The starting design is an antibody Fv that has no well-defined modelled position on its target, the FDX-ACB domain of human ferredoxin-fold anticodon-binding domain-containing protein 1. All structures and binding outcomes here are computer predictions, not measurements.

Target: LYPPCYVHDVSFWIDQKKGFDELEFHTVARAVSQDTIISIQFLSRFQHPKTQQVSLCYRLTYQTCDKALTQQQVASMQSQFRKEIQQHLYVIPR

Starting Fv: VH: QVQLVQSGAEVKKPGASVKVSCKASGYTVGLYALHWVRQAPGQGLEWMGWIFAIFDESNYAQKVQGRVTMTADTSTSTAYMDLRSLRSDDTAVYYCAREGDYIDLGVWGQGTTVTVSS VL: DIVMTQTPLSLSVTPGQPASISCKSSQSVVDEFGNTNLYWYLQKPGQPPQLLIYEVSNRASGVPDRFSGSGSGTDFTLKISRVEAEDVGIYYCMQSSFFPFTFGQGTKVEIK

Predicted structure:
């Protein structure tokens, strides 16, 4: 039997002065989820034409090989991930 | 679900002010730009302006410049449109609308009818 | 201000037949980043507007594939391949490339 798979998107405003470190984004995702996030897909970049602020959106896929995840466990990981990227990457989650 | 719920209908006399509220649920007001659009009876849509609270950005249409103030209170998740020196041609349904991931006005409030009787 | 001109202003359509709405802008609605911020909305009777098409041709979530948008520069078209009773209302184009944001006059679509 295949374990269930959960998909959550995250979008955020970046700090253009500090830049966005995509390698660190991936590192934080894997650390917070203990490698439960198996896929991180870039979806879009939006630069607001009036404010020049930049937003990025990524799709995260959660799955394990050897035990079933619950929706509550995934929601908790997603919530923690949003907090961690705000702190470490200086983004503002949307 | 993202929702915008607006305050109730108002009847005003010329020269008065009106303050329409727009309460956001399902997201934090200020993290997205919020627009105000009005529609006079039997007429089309007219953009009034926008506010983007976390970036302290706003812009108002020339027709209402000087008479309108748009604000957002993130602690109550509520935005406001204050229109002063009302005239009979301000009679309209007033909508708040949130941008989606683009400048696309993807989520709209139910509308607030403001009647200015001369 | 960019004037958005819709034609026709009213359509009466037999159910199952196609409909086409034109939207022309008084100047280009391509922004300084090359985006064409042209949007289509439907306002059903008694309801607020709802988004149908974003950035010329992309259907919003939940919008049936009988709706399609096309165009470039100053000339844009919304097509409904087979009009259904639920499609009744007033259709608006909007540009958001330049302040102030402006809407077309609206096209009322009715069923015969």

Numbering runs sequentially along each chain, without an antibody numbering scheme. Each trial is compared with the baseline, the best design up to that point.

The first trial puts asparagine in place of heavy-chain Phe52 in CDR-H2 and serine in place of heavy-chain Glu99 in CDR-H3. Neither original residue has assignable contacts. Predicted affinity decreases, and both swaps are dropped. The pose stays uncertain, so contacts offer no explanation.

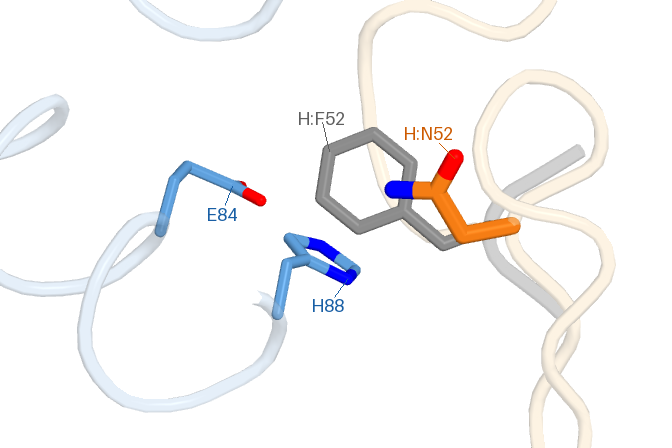
Asparagine (orange) in place of heavy-chain Phe52 (gray), with target Glu84 and His88 (blue) and the old binder overlaid on the new pose. Only one of the repeated predictions is pictured each time, with dashes for its possible hydrogen bonds; only those that persist from model to model count as bonds in the text.

Next comes glutamine in place of heavy-chain Asp101, a CDR-H3 residue also without a defined partner. This variant ranks lower, so aspartate stays. The swap removes a negative charge, but without a reliable pose its role is unclear.

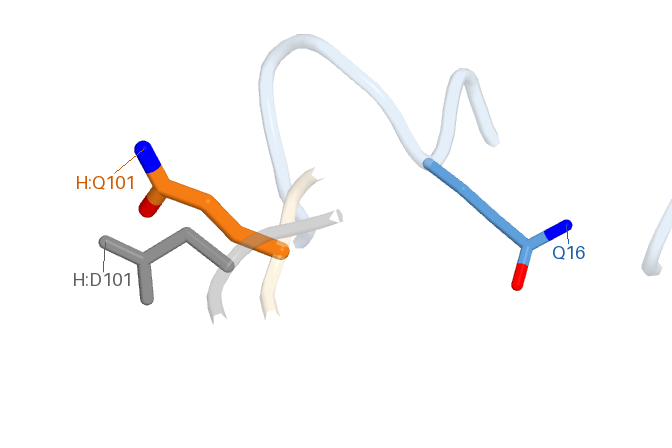
Glutamine in place of heavy-chain Asp101, with target Gln16 and the old binder overlaid on the new pose.

In CDR-L3, aspartate goes in place of light-chain Phe99, whose contacts are likewise unresolved. Predicted affinity increases, and the swap enters the baseline. The Fv now takes a defined position, with Asp99 lying against target Lys50 and forming a salt bridge to it. That charge pairing, which phenylalanine cannot offer, probably helps anchor the target loop.

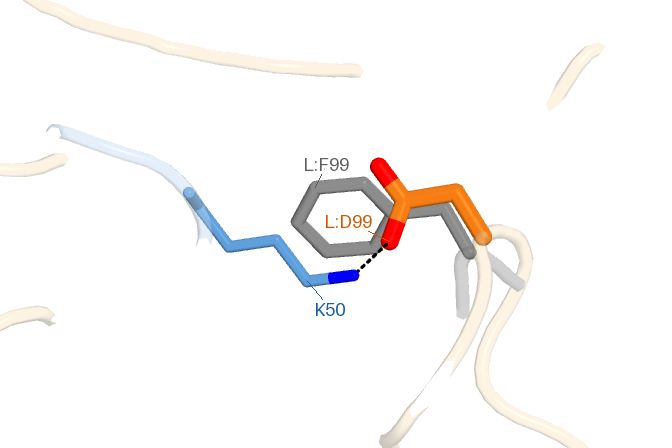
Aspartate in place of light-chain Phe99, with target Lys50.

The following trial tests leucine in place of heavy-chain Phe52, whose ring now rests against target Trp13, His48 and Thr51. The swap is expected to reduce affinity and is not kept. The pose becomes uncertain again, suggesting that hydrophobicity alone cannot replace a flat ring here.

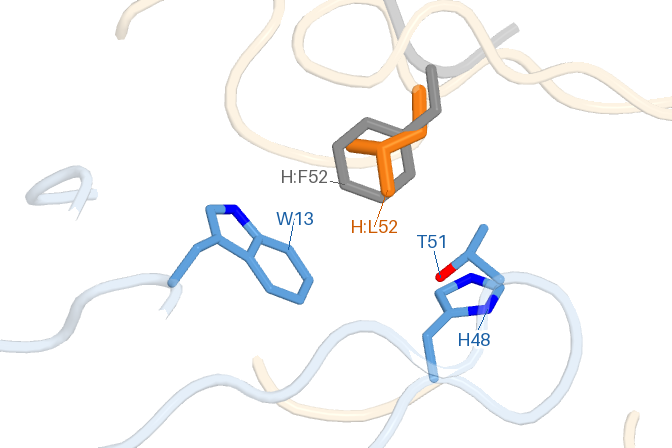
Leucine in place of heavy-chain Phe52, with target Trp13, His48 and Thr51.

Phenylalanine in place of heavy-chain Tyr102 removes the hydroxyl from a CDR-H3 ring that contacts target Phe46. Predicted affinity is essentially unchanged, and the baseline keeps tyrosine. The new ring still meets Phe46, so the hydroxyl appears dispensable, although some contacts shift elsewhere.

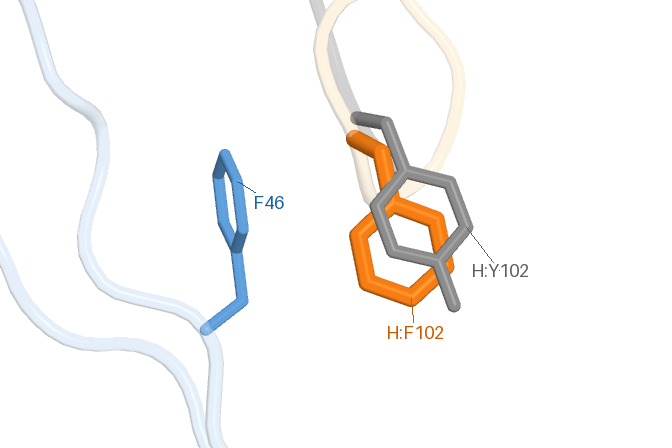
Phenylalanine in place of heavy-chain Tyr102, with target Phe46.

Back in CDR-H2, alanine goes in place of heavy-chain Trp50, which lies against target Lys50 and Thr51. The variant ranks far lower and is discarded. It has no dependable pose, plausibly because a methyl group cannot supply the broad surface that the indole offers this loop.

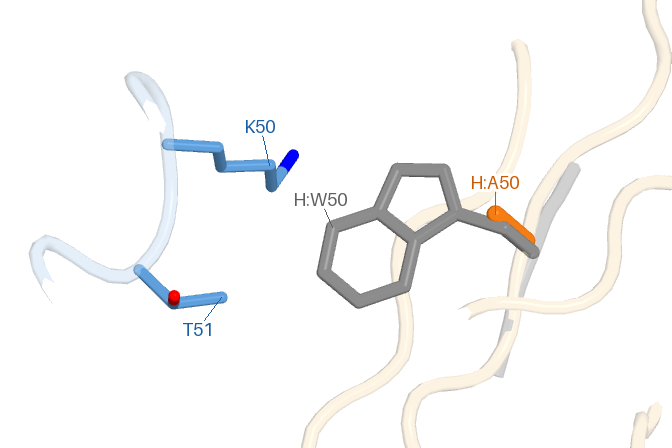
Alanine in place of heavy-chain Trp50, with target Lys50 and Thr51.

A paired trial puts threonine in place of heavy-chain Phe52 and tryptophan in place of light-chain Phe101. Phe52 contacts target Trp13, His48 and Thr51, while Phe101, in CDR-L3, contacts target Lys50. Predicted affinity decreases sharply, and neither swap is retained. The defined pose is lost. Missing aromatic packing, crowding near the lysine, or both could be responsible.

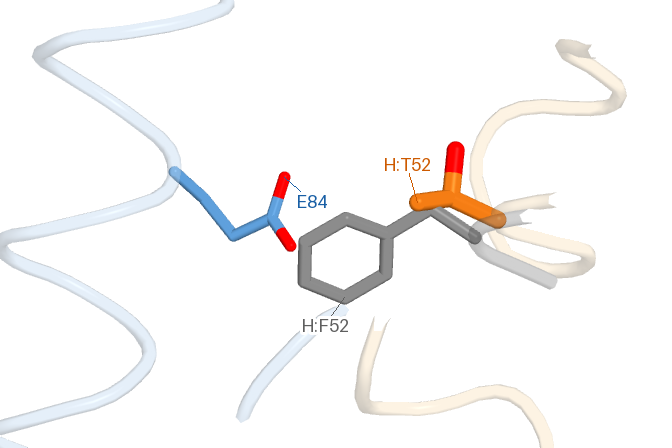
Threonine in place of heavy-chain Phe52, with target Glu84 and the old binder overlaid on the new pose.

Another pairing uses serine in place of light-chain Glu32, which grazes target Gln52 from CDR-L1, and aspartate in place of light-chain Phe101, which sits against target Lys50. Together they are expected to enhance affinity, and both carry forward. Ser32 makes no consistent contact, while the new aspartate forms a salt bridge with Lys50. Elsewhere, light-chain Ser96 gains a backbone hydrogen bond to that lysine, heavy-chain Ile54 reaches target Trp13, and heavy-chain Asp101 forms a salt bridge with target Arg94. Better charge pairing is a likely reason, though neither swap is tested alone.

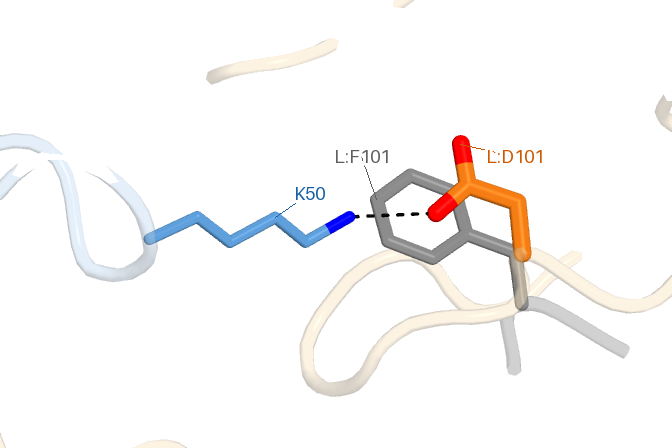
Aspartate in place of light-chain Phe101, with target Lys50.

Histidine in place of heavy-chain Trp50 changes the ring that meets target Lys50 and Thr51. The design ranks lower, so tryptophan remains. His50 has no lasting target contact, and heavy-chain Leu31, Phe52 and Ile54 lose some packing, even as CDR-H3 gains hydrogen bonds to target Ser44 and Arg94. Taken with the alanine result, this suggests that the size of the indole matters.

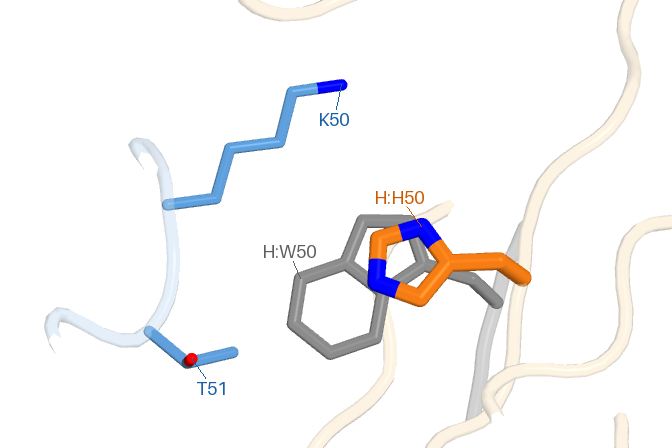
Histidine in place of heavy-chain Trp50, with target Lys50 and Thr51.

Next is leucine in place of heavy-chain Ile54, a CDR-H2 residue touching target Trp13 and Ile92. It ranks about level with the baseline, which stays as it is. Leucine touches the same residues, as seems reasonable for an equally sized hydrophobic side chain.

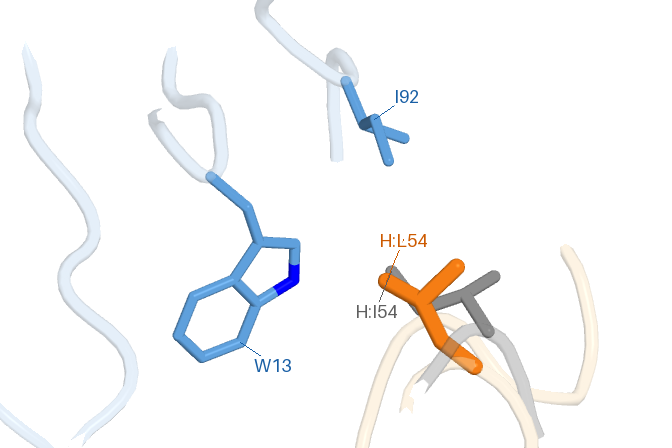
Leucine in place of heavy-chain Ile54, with target Trp13 and Ile92.

Valine in place of that same heavy-chain Ile54 is then combined with glycine in place of light-chain Phe98, a CDR-L3 residue that only brushes target Lys50. Predicted affinity increases, and the pair joins the baseline. Val54 keeps target Ile92 but loses Trp13, while Gly98 still skims Lys50. Heavy-chain Asp101 gains packing against target Phe46, and light-chain Ser96 loses its backbone hydrogen bond. These contacts do not clearly explain the gain, and neither swap can be credited separately.

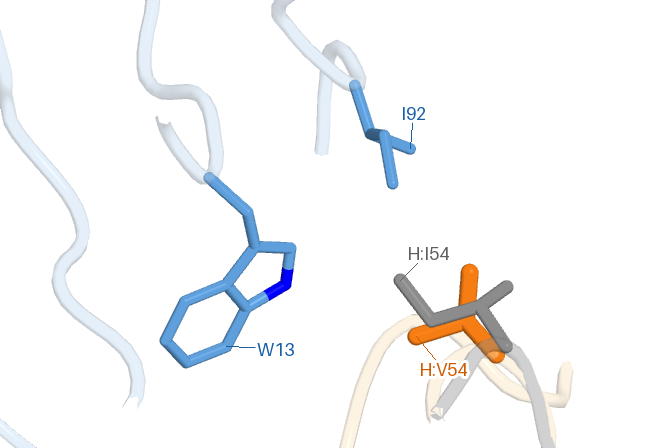
Valine in place of heavy-chain Ile54, with target Trp13 and Ile92.

Isoleucine goes in place of heavy-chain Phe52, which in this baseline contacts target Trp13 and Thr51. The swap is expected to reduce affinity greatly and is left behind. Ile52 retains only Trp13. Light-chain Asp99 also loses its packing and salt bridge with target Lys50, although light-chain Ser96 and Gly98 gain backbone hydrogen bonds there. The branched side chain may change how the whole target loop sits.

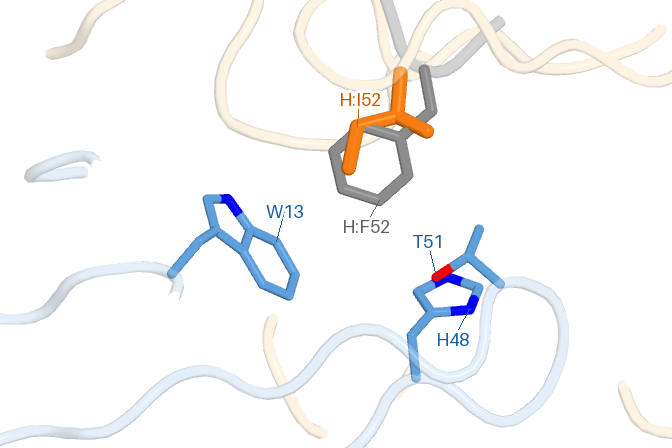
Isoleucine in place of heavy-chain Phe52, with target Trp13, His48 and Thr51.

In CDR-L1, a trial puts arginine in place of light-chain Asn37, which has no regular partner on the target. The variant ranks slightly higher and becomes the baseline. Arg37 just reaches target Pro49, while light-chain Asp31 loses its packing there. This exchange gives no clear reason for the small gain.

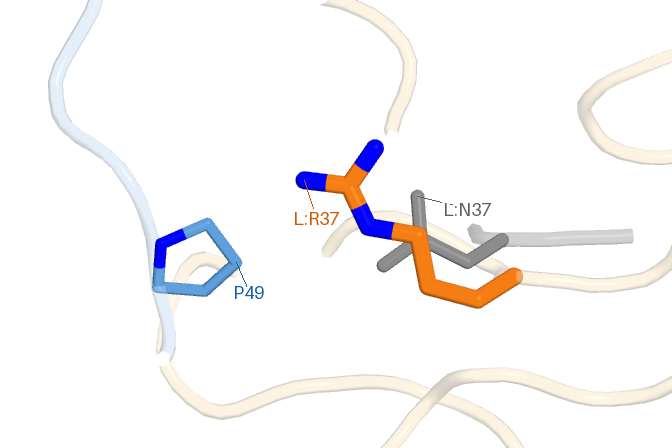
Arginine in place of light-chain Asn37, with target Pro49.

Glutamine in place of heavy-chain Tyr32 is tried alongside histidine in place of heavy-chain Phe52. Tyr32, in CDR-H1, leans on target Arg94, and Phe52 meets target Trp13, His48 and Thr51. Predicted affinity decreases, so the baseline stands. Gln32 hydrogen-bonds to Arg94, His52 keeps only Trp13, and light-chain Ser96 loses a hydrogen bond to target Lys50. Reduced packing at either swapped position could account for the decline.

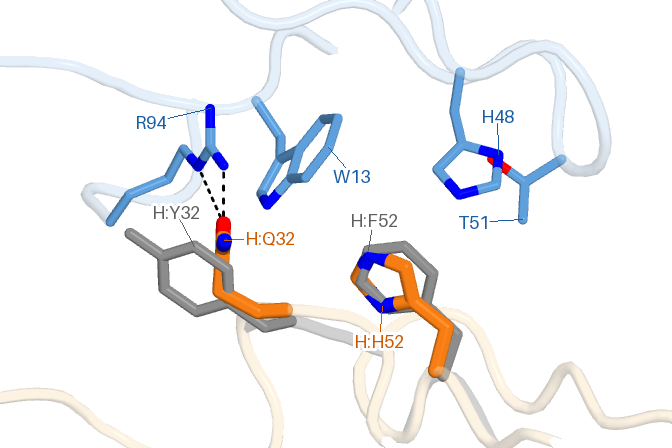
Histidine in place of heavy-chain Phe52 and glutamine in place of heavy-chain Tyr32, with target Trp13, His48, Thr51 and Arg94.

The best design overall carries heavy-chain Val54 and light-chain Ser32, Arg37, Gly98, Asp99 and Asp101. It ranks far higher than the start, and its interface is predicted with moderate confidence.

Final Fv: VH: QVQLVQSGAEVKKPGASVKVSCKASGYTVGLYALHWVRQAPGQGLEWMGWIFAVFDESNYAQKVQGRVTMTADTSTSTAYMDLRSLRSDDTAVYYCAREGDYIDLGVWGQGTTVTVSS VL: DIVMTQTPLSLSVTPGQPASISCKSSQSVVDSFGNTRLYWYLQKPGQPPQLLIYEVSNRASGVPDRFSGSGSGTDFTLKISRVEAEDVGIYYCMQSSGDPDTFGQGTKVEIK

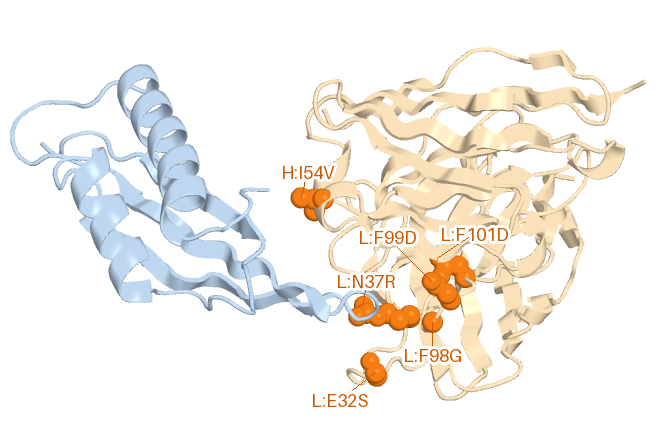
The final complex, with the target pale blue, the binder pale orange and side chains that differ from the start as orange spheres.

For this target, the predictions favor surrounding its Lys50 with negative charge and aromatic surface. Aspartates at light-chain 99 and 101 supply the salt bridges, with the cleaner evidence at 99. Heavy-chain Trp50 provides a broad ring against target Lys50 and Thr51, and heavy-chain Phe52 spans target Trp13, His48 and Thr51.

Around that core, the modelled interface uses acidic heavy-chain Glu99 and Asp101 against target His48 and Arg94, respectively, and hydrophobic heavy-chain Ile103 and light-chain Phe33 along the target stretch from Phe46 to Pro49. Heavy-chain 54 accommodates the aliphatic side chains tried, and heavy-chain 102 accepts tyrosine or phenylalanine. The predictions argue against shrinking heavy-chain Trp50, giving up the phenyl ring of heavy-chain Phe52 or, on thinner evidence, neutralizing heavy-chain Asp101.